The target is a Dabb family protein from Betaproteobacteria.

Target sequence: MAIKHIVLVKFNGEASEGKIAELSKAFAELQFKIKGITAFEAGVNESPEGLNRGLTHAFVMSFVDGAARDAYLPHEQHQAFVSNLKPYLDDVLVVDYSL

Starting nanobody, numbered sequentially along the chain: QVQLQESGGGLVQPGGSLTLSCAASGYDVIILTAGWFRQAPGKENEGVAAIDWDGDTDTYADSVKGRFTISRDNAKDTVYLRMNSLKPEDTAIYYCASLFQNKEKYSYTMYWGQGTQVTVSS

Folding the sequences together gives this model.
């Protein structure tokens, strides 16, 4: 079963627009480094409803199956990316679901 | 609309060479990174090589280092994969992929080509 992995974040005051672009690109580039990733998209919240709870950016990554998602989480390239991302976050919400 | 057009696949003997190409077309987007993925029968899709559109940074899967070379022609919006010393385990459908930024919305999307078959068989 394919997996959607949805990451919503709130960047803190250390994150310039240039840094956010750099991190977004690095997140997308994990597809080239880690097996089983089948899609990526990202964007800035533009919902007018005010229901985003302060989370401003969305990243959506798809996996071929649950085993691929499970292997991705501890993967050293993913962990290195997380270490680069964390200093710039005030908050993060993650939702996974199967297709 | 962004489109990726692949070419160069085919049948080759072990030790042989092929060059894949992927031409990108579309308006109002910025190409950030392009690369190649492959999927062998019964296997996961895996990244093979990637290159930044404006930099010297290229990356390779360990299984292809020293044998494959990714390159780009920015004037033609085309990325190439030169594959040397091909082995039977390189048999797969090869997909071109490009990471595009929508310049008005700060959004990022990966677009994929249709795939081209590479078969390495003695």
């Amino acid at each position: 079963m394919a997996i959607k992995h949805i990451v919503l974040v709130k960047f803190n005051g250390e994150a310039s627009e240039g840094k956010i672009a750099e991190l977004s690109k690095a997140f997308a580039e994990l597809q080239f480094k880690i097996k089983g990733i089948t899609a990526f998209e990202a964007g800035v919240n533009e919902s007018p409803e005010g229901l985003n709870r302060g989370l401003t950016h969305a990243f959506v990554m798809s996996f071929v199956d649950g085993a691929a998602r499970d292997a991705y989480l501890p993967h050293e390239q993913h962990q290195a990316f997380v270490s680069n991302l964390k200093p710039y976050l005030d908050d993060v919400l993650v939702v996974d679901y199967s297709l | 609309q962004v489109q990726l057009q692949e070419s160069g696949g085919g049948l080759v003997q072990p030790g042989g060479s092929l060059t894949l190409s992927c031409a990108a077309s579309g308006y109002d987007v910025i190409i950030l990174t392009a690369g190649w993925f492959r999927q062998a029968p019964g296997k996961e899709n895996e990244g093979v090589a990637a290159i930044d559109w404006d930099g010297d940074t290229d990356t390779y899967a360990d299984s292809v280092k020293g044998r494959f070379t990714i390159s780009r022609d920015n004037a033609k919006d085309t990325v190439y994969l030169r594959m040397n010393s091909l082995k039977p385990e390189d048999t797969a459908i090869y997909y071109c992929a490009s990471l595009f930024q929508n310049k008005e919305k700060y959004s990022y999307t990966m677009y994929w080509g249709q795939g081209t078959q590479v078969t390495v068989s003695s």

Every structure and effect described here was computed, and none rests on a binding measurement.

## Trial 1: position 31

With arginine in place of Ile31 in the binder's CDR1, computed binding was essentially unchanged. Neither side chain made steady contact with the target, so the new charge had no obvious partner. A backbone hydrogen bond from binder Met110 to target Phe40 dropped out at no apparent cost. The starting design remained the parent sequence.

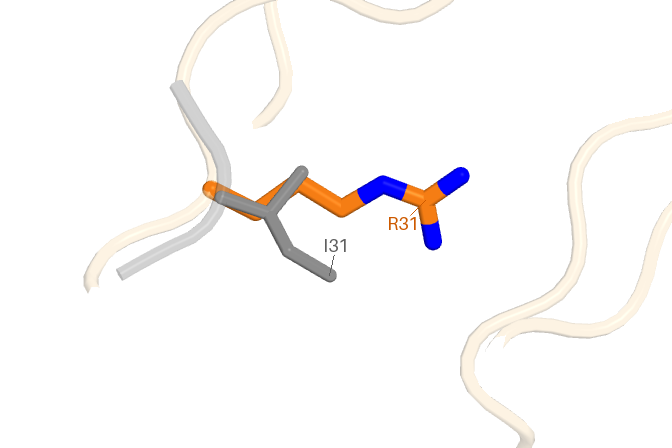
Arginine in place of Ile31, with the old side chain gray and the new one orange; target residues, blue in these close-ups, are too distant to be drawn here. Dashes in these pictures mark polar contacts in a single prediction; the description keeps to bonds found in a majority of the models.

## Trial 2: positions 33 and 52

Proline in place of Thr33 in CDR1, together with glutamate in place of Asp52 in CDR2, was predicted to be severely damaging. Thr33 had hydrogen-bonded to target Glu29 and packed against it and Phe32. Asp52 had formed a salt bridge with target Lys25, despite lying near the like charge of Glu29. Proline lacks the hydroxyl and glutamate shifts the charge outward, but the variant could not be placed reliably, and either swap could be responsible.

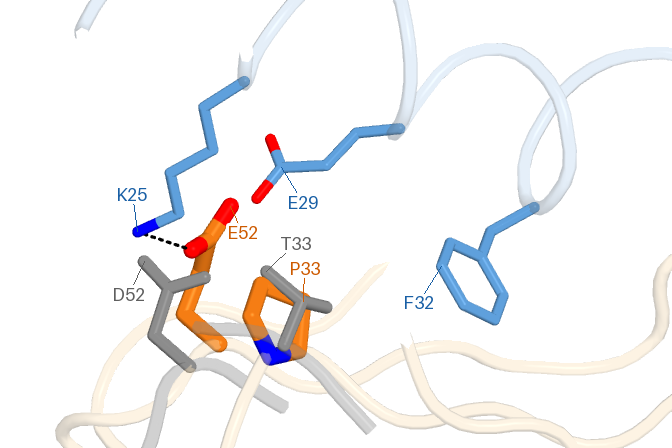
Proline in place of Thr33 and glutamate in place of Asp52, with target Lys25, Glu29 and Phe32.

## Trial 3: position 110

Computed binding went down with glycine in place of Met110 in CDR3. Methionine had rested against Gln31 and Phe32 on the target helix while its backbone bonded to Phe40 on a strand. The variant's position was uncertain, but glycine probably gave up that packing and loosened the backbone.

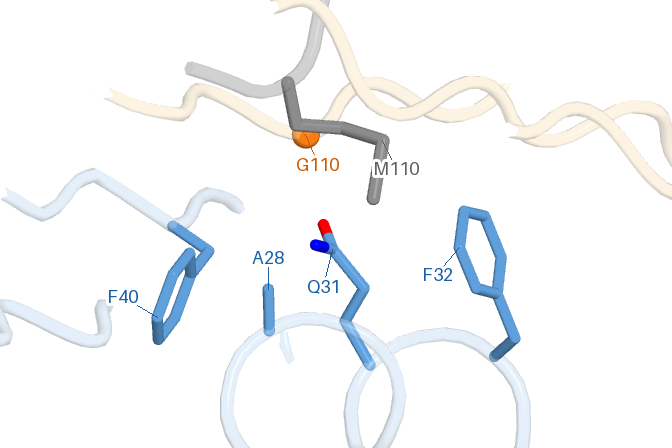
Glycine in place of Met110, with target Ala28, Gln31, Phe32 and Phe40.

## Trial 4: position 110

Glutamine in place of Met110 made the modelled interface deteriorate, and no dependable binding geometry emerged. Glutamine is about as long as methionine but ends in a polar amide, which suggests that the surface around target Phe32 called for hydrophobic character as well as bulk.

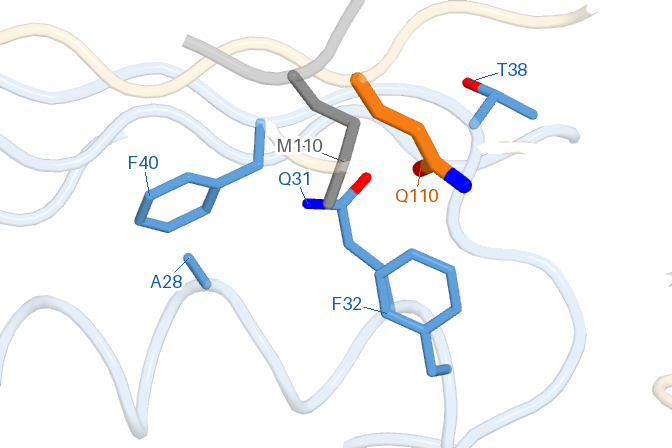
Glutamine in place of Met110, with target Ala28, Gln31, Phe32, Thr38 and Phe40.

## Trial 5: position 106

Aspartate in place of Tyr106 in CDR3 was predicted to be advantageous. The tyrosine had only grazed target Glu17, Ala42, Gly43 and Val44, and the aspartate kept just a light touch on the last two. These contacts do not explain the gain. The swap was carried into the parent sequence.

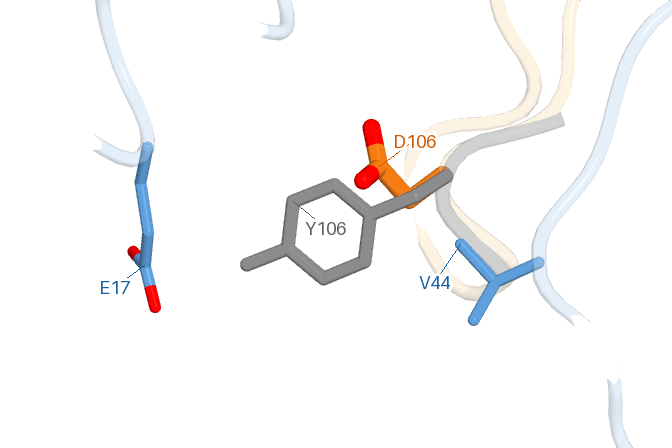
Aspartate in place of Tyr106, with target Glu17 and Val44.

## Trial 6: position 35

With leucine in place of Gly35 at the end of CDR1, computed binding fell steeply. Glycine had just brushed target Phe32, and the variant found no convincing fit. The absence of a side chain here may have been what left room for the target's ring.

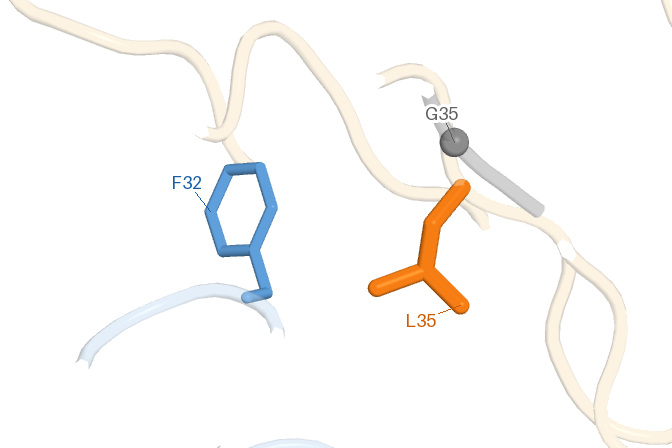
Leucine in place of Gly35, with target Phe32.

## Trial 7: position 35

The modelled interface deteriorated with tyrosine in place of Gly35. Tyrosine hydrogen-bonded to target Glu29 and packed against it and Phe32, and binder Thr59 also reached Phe32. However, binder Thr33 and Met110 both lost their hold on that ring. The new contacts apparently came at the expense of a better arrangement, so glycine stayed.

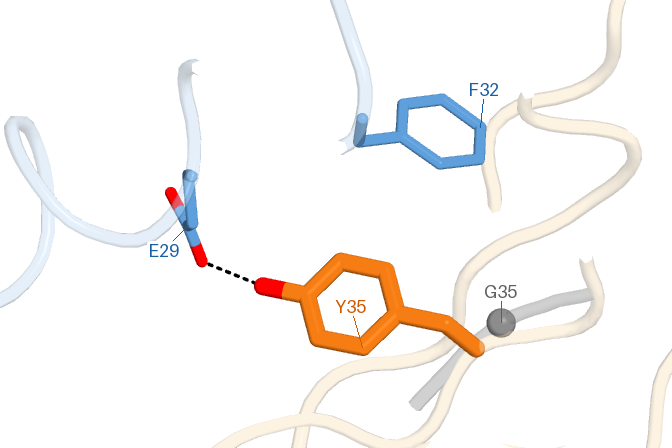
Tyrosine in place of Gly35, with target Glu29 and Phe32.

## Trial 8: positions 97 and 109

Two CDR3 swaps, phenylalanine in place of Ala97 and alanine in place of Thr109, sent computed binding sharply down. Ala97 had lain at the fringe of target Phe32, and Thr109 at the fringe of Phe40 and Glu41. Crowding near Phe32 is plausible, but with two swaps and no trustworthy complex, the cause remained open.

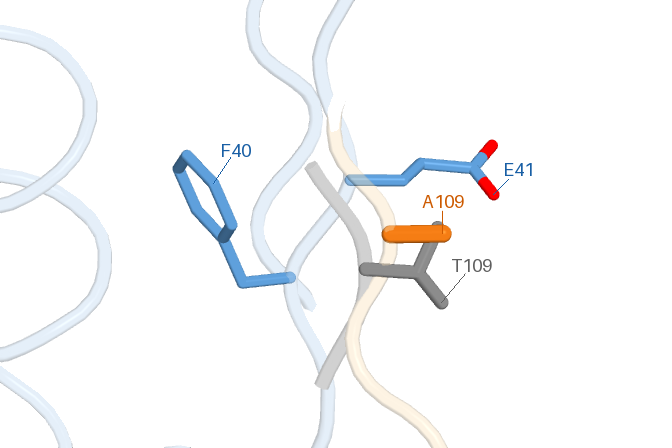
Alanine in place of Thr109, with target Phe40 and Glu41.

## Trial 9: position 99

Phenylalanine in place of Leu99 in CDR3 was predicted to be highly damaging. In the parent sequence, leucine lay against Lys25 and Ala28 of the target helix. The variant's placement was unresolved, though a broad, rigid ring may simply not have fitted where the leucine did.

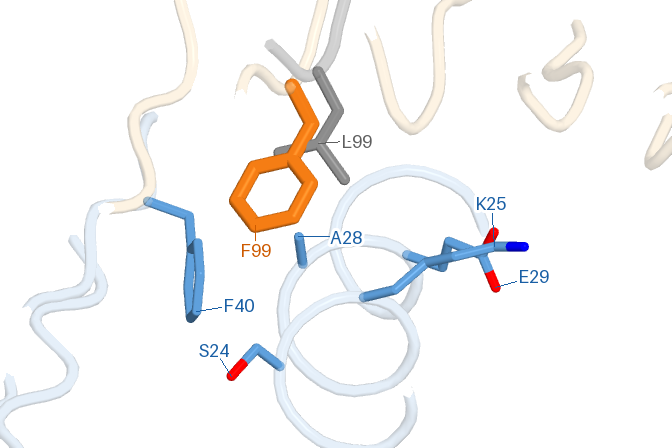
Phenylalanine in place of Leu99, with target Ser24, Lys25, Ala28, Glu29 and Phe40.

## Trial 10: positions 33 and 108

The modelled interface deteriorated badly with histidine in place of both Thr33 in CDR1 and Tyr108 in CDR3. Tyr108 had packed against target Ser24 and Ala42, bridging helix and strand, with a backbone hydrogen bond to Ala42. Thr33 had engaged target Glu29 and Phe32. No clear docking arrangement survived, and the two effects could not be separated.

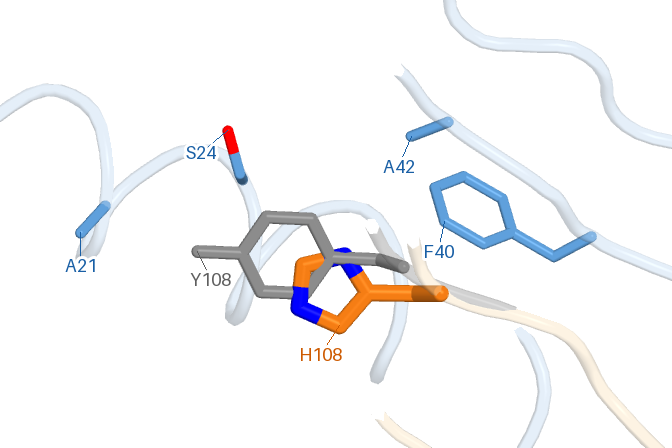
Histidine in place of Tyr108, with target Ala21, Ser24, Phe40 and Ala42.

## Trial 11: position 108

Arginine in place of Tyr108, on its own, caused a large drop in computed binding. The variant could not be positioned with confidence. A flexible, charged side chain was presumably a poor substitute for a flat ring against the small target residues Ser24 and Ala42.

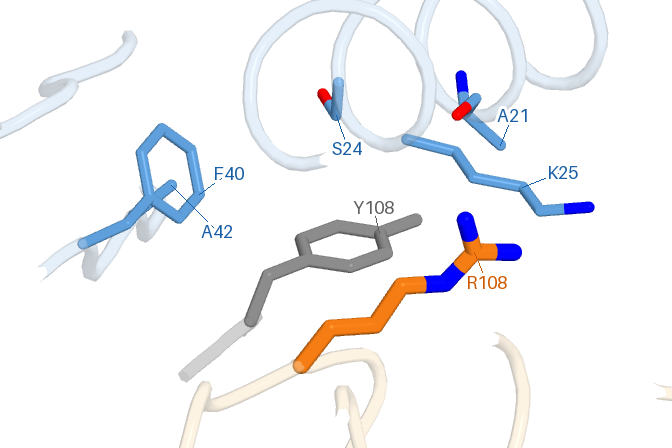
Arginine in place of Tyr108, laid onto the parent sequence's pose, with target Ala21, Ser24, Lys25, Phe40 and Ala42.

## Trial 12: position 109

With lysine in place of Thr109 in CDR3, the modelled interface improved. Threonine had hardly reached target Phe40 and Glu41, whereas lysine packed along Glu41, and binder Ala97 settled against target Phe32. A long, positive side chain probably suited the acidic neighbour on the strand. Lys109 joined Asp106 in the parent sequence.

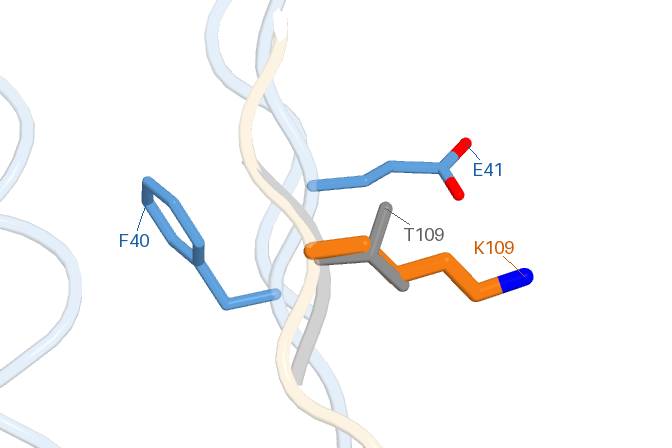
Lysine in place of Thr109, with target Phe40 and Glu41.

## Trial 13: positions 32 and 99

Proline in place of Leu32 in CDR1, combined with alanine in place of Leu99 in CDR3, drove computed binding far down. Both leucines had leaned on target Lys25, and Leu99 also on Ala28. Shortening them likely stripped nonpolar cover from the helix, and proline may have distorted CDR1. The complex was too uncertain to apportion the loss.

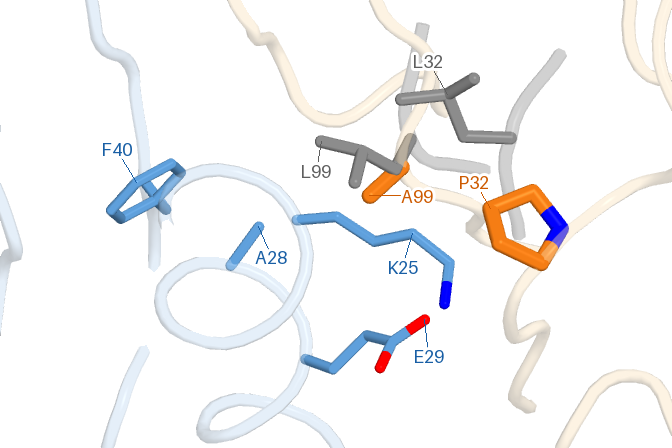
Alanine in place of Leu99 and proline in place of Leu32, with target Lys25, Ala28, Glu29 and Phe40.

## Trial 14: position 35

Aspartate in place of Gly35 was predicted to do major damage, leaving no reliable model of the complex. Burying a charge beside target Phe32 would be costly. Since leucine and tyrosine had also lost ground, though, lack of space is the likelier common cause.

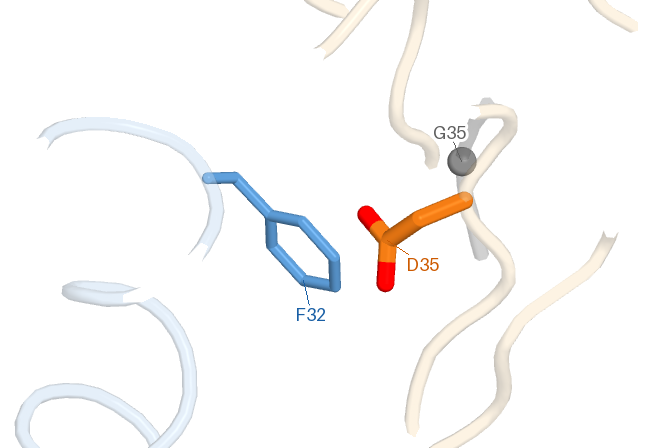
Aspartate in place of Gly35, with target Phe32.

## Trial 15: position 108

Computed binding dropped heavily with aspartate in place of Tyr108. Aspartate kept the backbone bond to target Ala42 and hydrogen-bonded to Ser24, but the ring's packing was gone. Binder Leu99 gained contact with target Phe40, and binder Asp106 a backbone bond to target Val44, yet these did not compensate. Taken with the arginine result, this suggests that the ring's packing mattered more than added polar contacts.

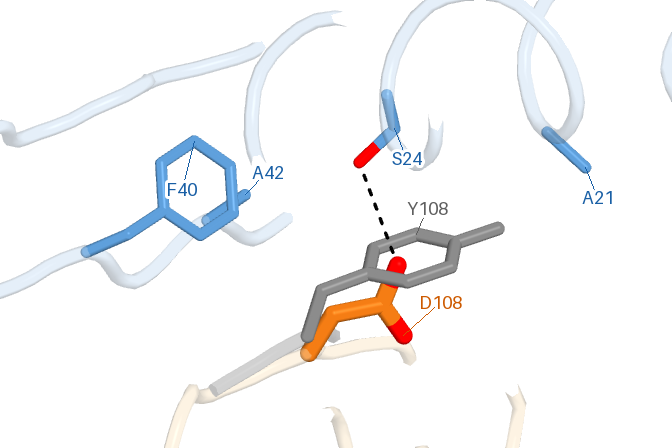
Aspartate in place of Tyr108, with target Ala21, Ser24, Phe40 and Ala42.

## Trial 16: positions 104 and 110

Arginine in place of Glu104 and isoleucine in place of Met110, both in CDR3, raised computed binding. Position 104 had no lasting target contact before or after. Isoleucine kept methionine's packing on target Gln31 and Phe32 and its backbone bond to Phe40, while adding packing on Ala28 and Phe40. Framework Trp112 gained a hydrogen bond to the backbone of target Thr38, although binder Phe37 drew away from target Gln31, and binder Ala97 from Phe32.

A branched hydrophobic residue between helix and strand is an attractive explanation, consistent with the glycine and glutamine results, but neither swap was tested alone. Both entered the parent sequence.

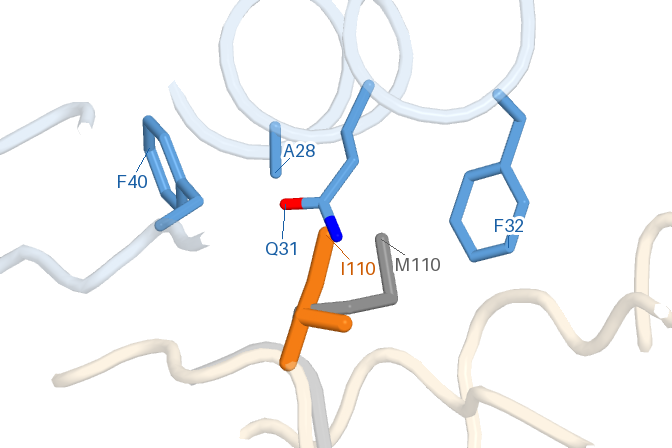
Isoleucine in place of Met110, with target Ala28, Gln31, Phe32 and Phe40.

## Trial 17: position 97

With lysine in place of Ala97 in CDR3, the modelled interface deteriorated severely. Where alanine had only skimmed target Phe32, lysine packed against Gln31 and Phe32 and hydrogen-bonded to Gln31 and the backbone of Ile37. Meanwhile binder Leu99 lost target Lys25, and binder Ile110 lost target Ala28. The long side chain seems to have pushed CDR3 out of its fit on the helix, so alanine was retained.

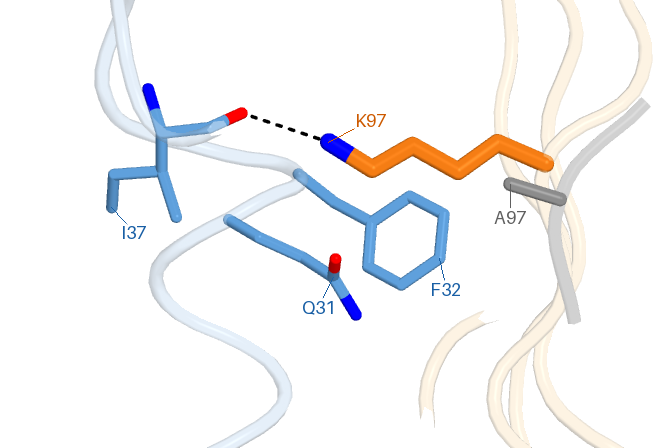
Lysine in place of Ala97, with target Gln31, Phe32 and Ile37.

## The resulting design

The best design overall came from trial 16 and carried Arg104, Asp106, Lys109 and Ile110. Its computed binding was far above that of the start, and its interface was modelled with confidence. In that model, salt bridges joined binder Lys109 to target Glu41 and framework Glu44 to target Lys35.

Final sequence: QVQLQESGGGLVQPGGSLTLSCAASGYDVIILTAGWFRQAPGKENEGVAAIDWDGDTDTYADSVKGRFTISRDNAKDTVYLRMNSLKPEDTAIYYCASLFQNKRKDSYKIYWGQGTQVTVSS

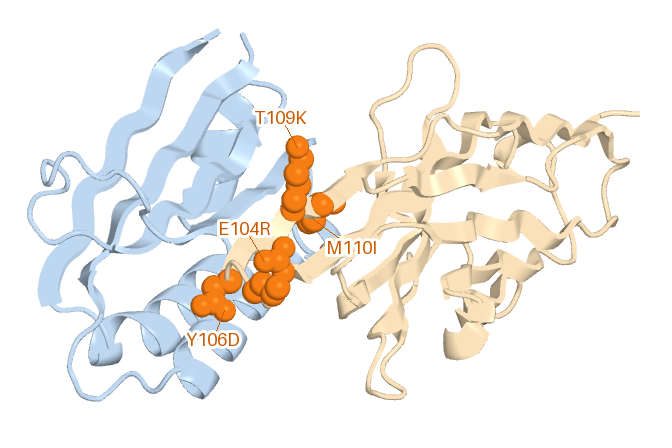
The final complex, with the target pale blue, the binder pale orange and the side chains that differ from the start as orange spheres.

## What the target wants

The predictions favor a binder that covers the target helix from Ser24 to Phe32 and bonds, backbone to backbone, with the strand at Phe40 and Ala42. In CDR3, they favor tyrosine at 108, lysine at 109 facing target Glu41, a hydrophobic residue such as isoleucine at 110, and leucine at 99. Aspartate at 106 was also preferred to tyrosine, for unclear reasons.

Binder Phe37 and Ala50 help enclose target Phe32, while Leu32, Thr33 and Asp52 supply packing and polar partners for target Lys25 and Glu29. Those last three were changed only in paired swaps, so their individual importance is less certain.

The predictions argue against enlarging binder Gly35 or Ala97, putting a charged residue at 108, glycine or glutamine at 110, or phenylalanine at 99. Around target Phe32, they favor leaving room over adding contacts that displace the existing packing.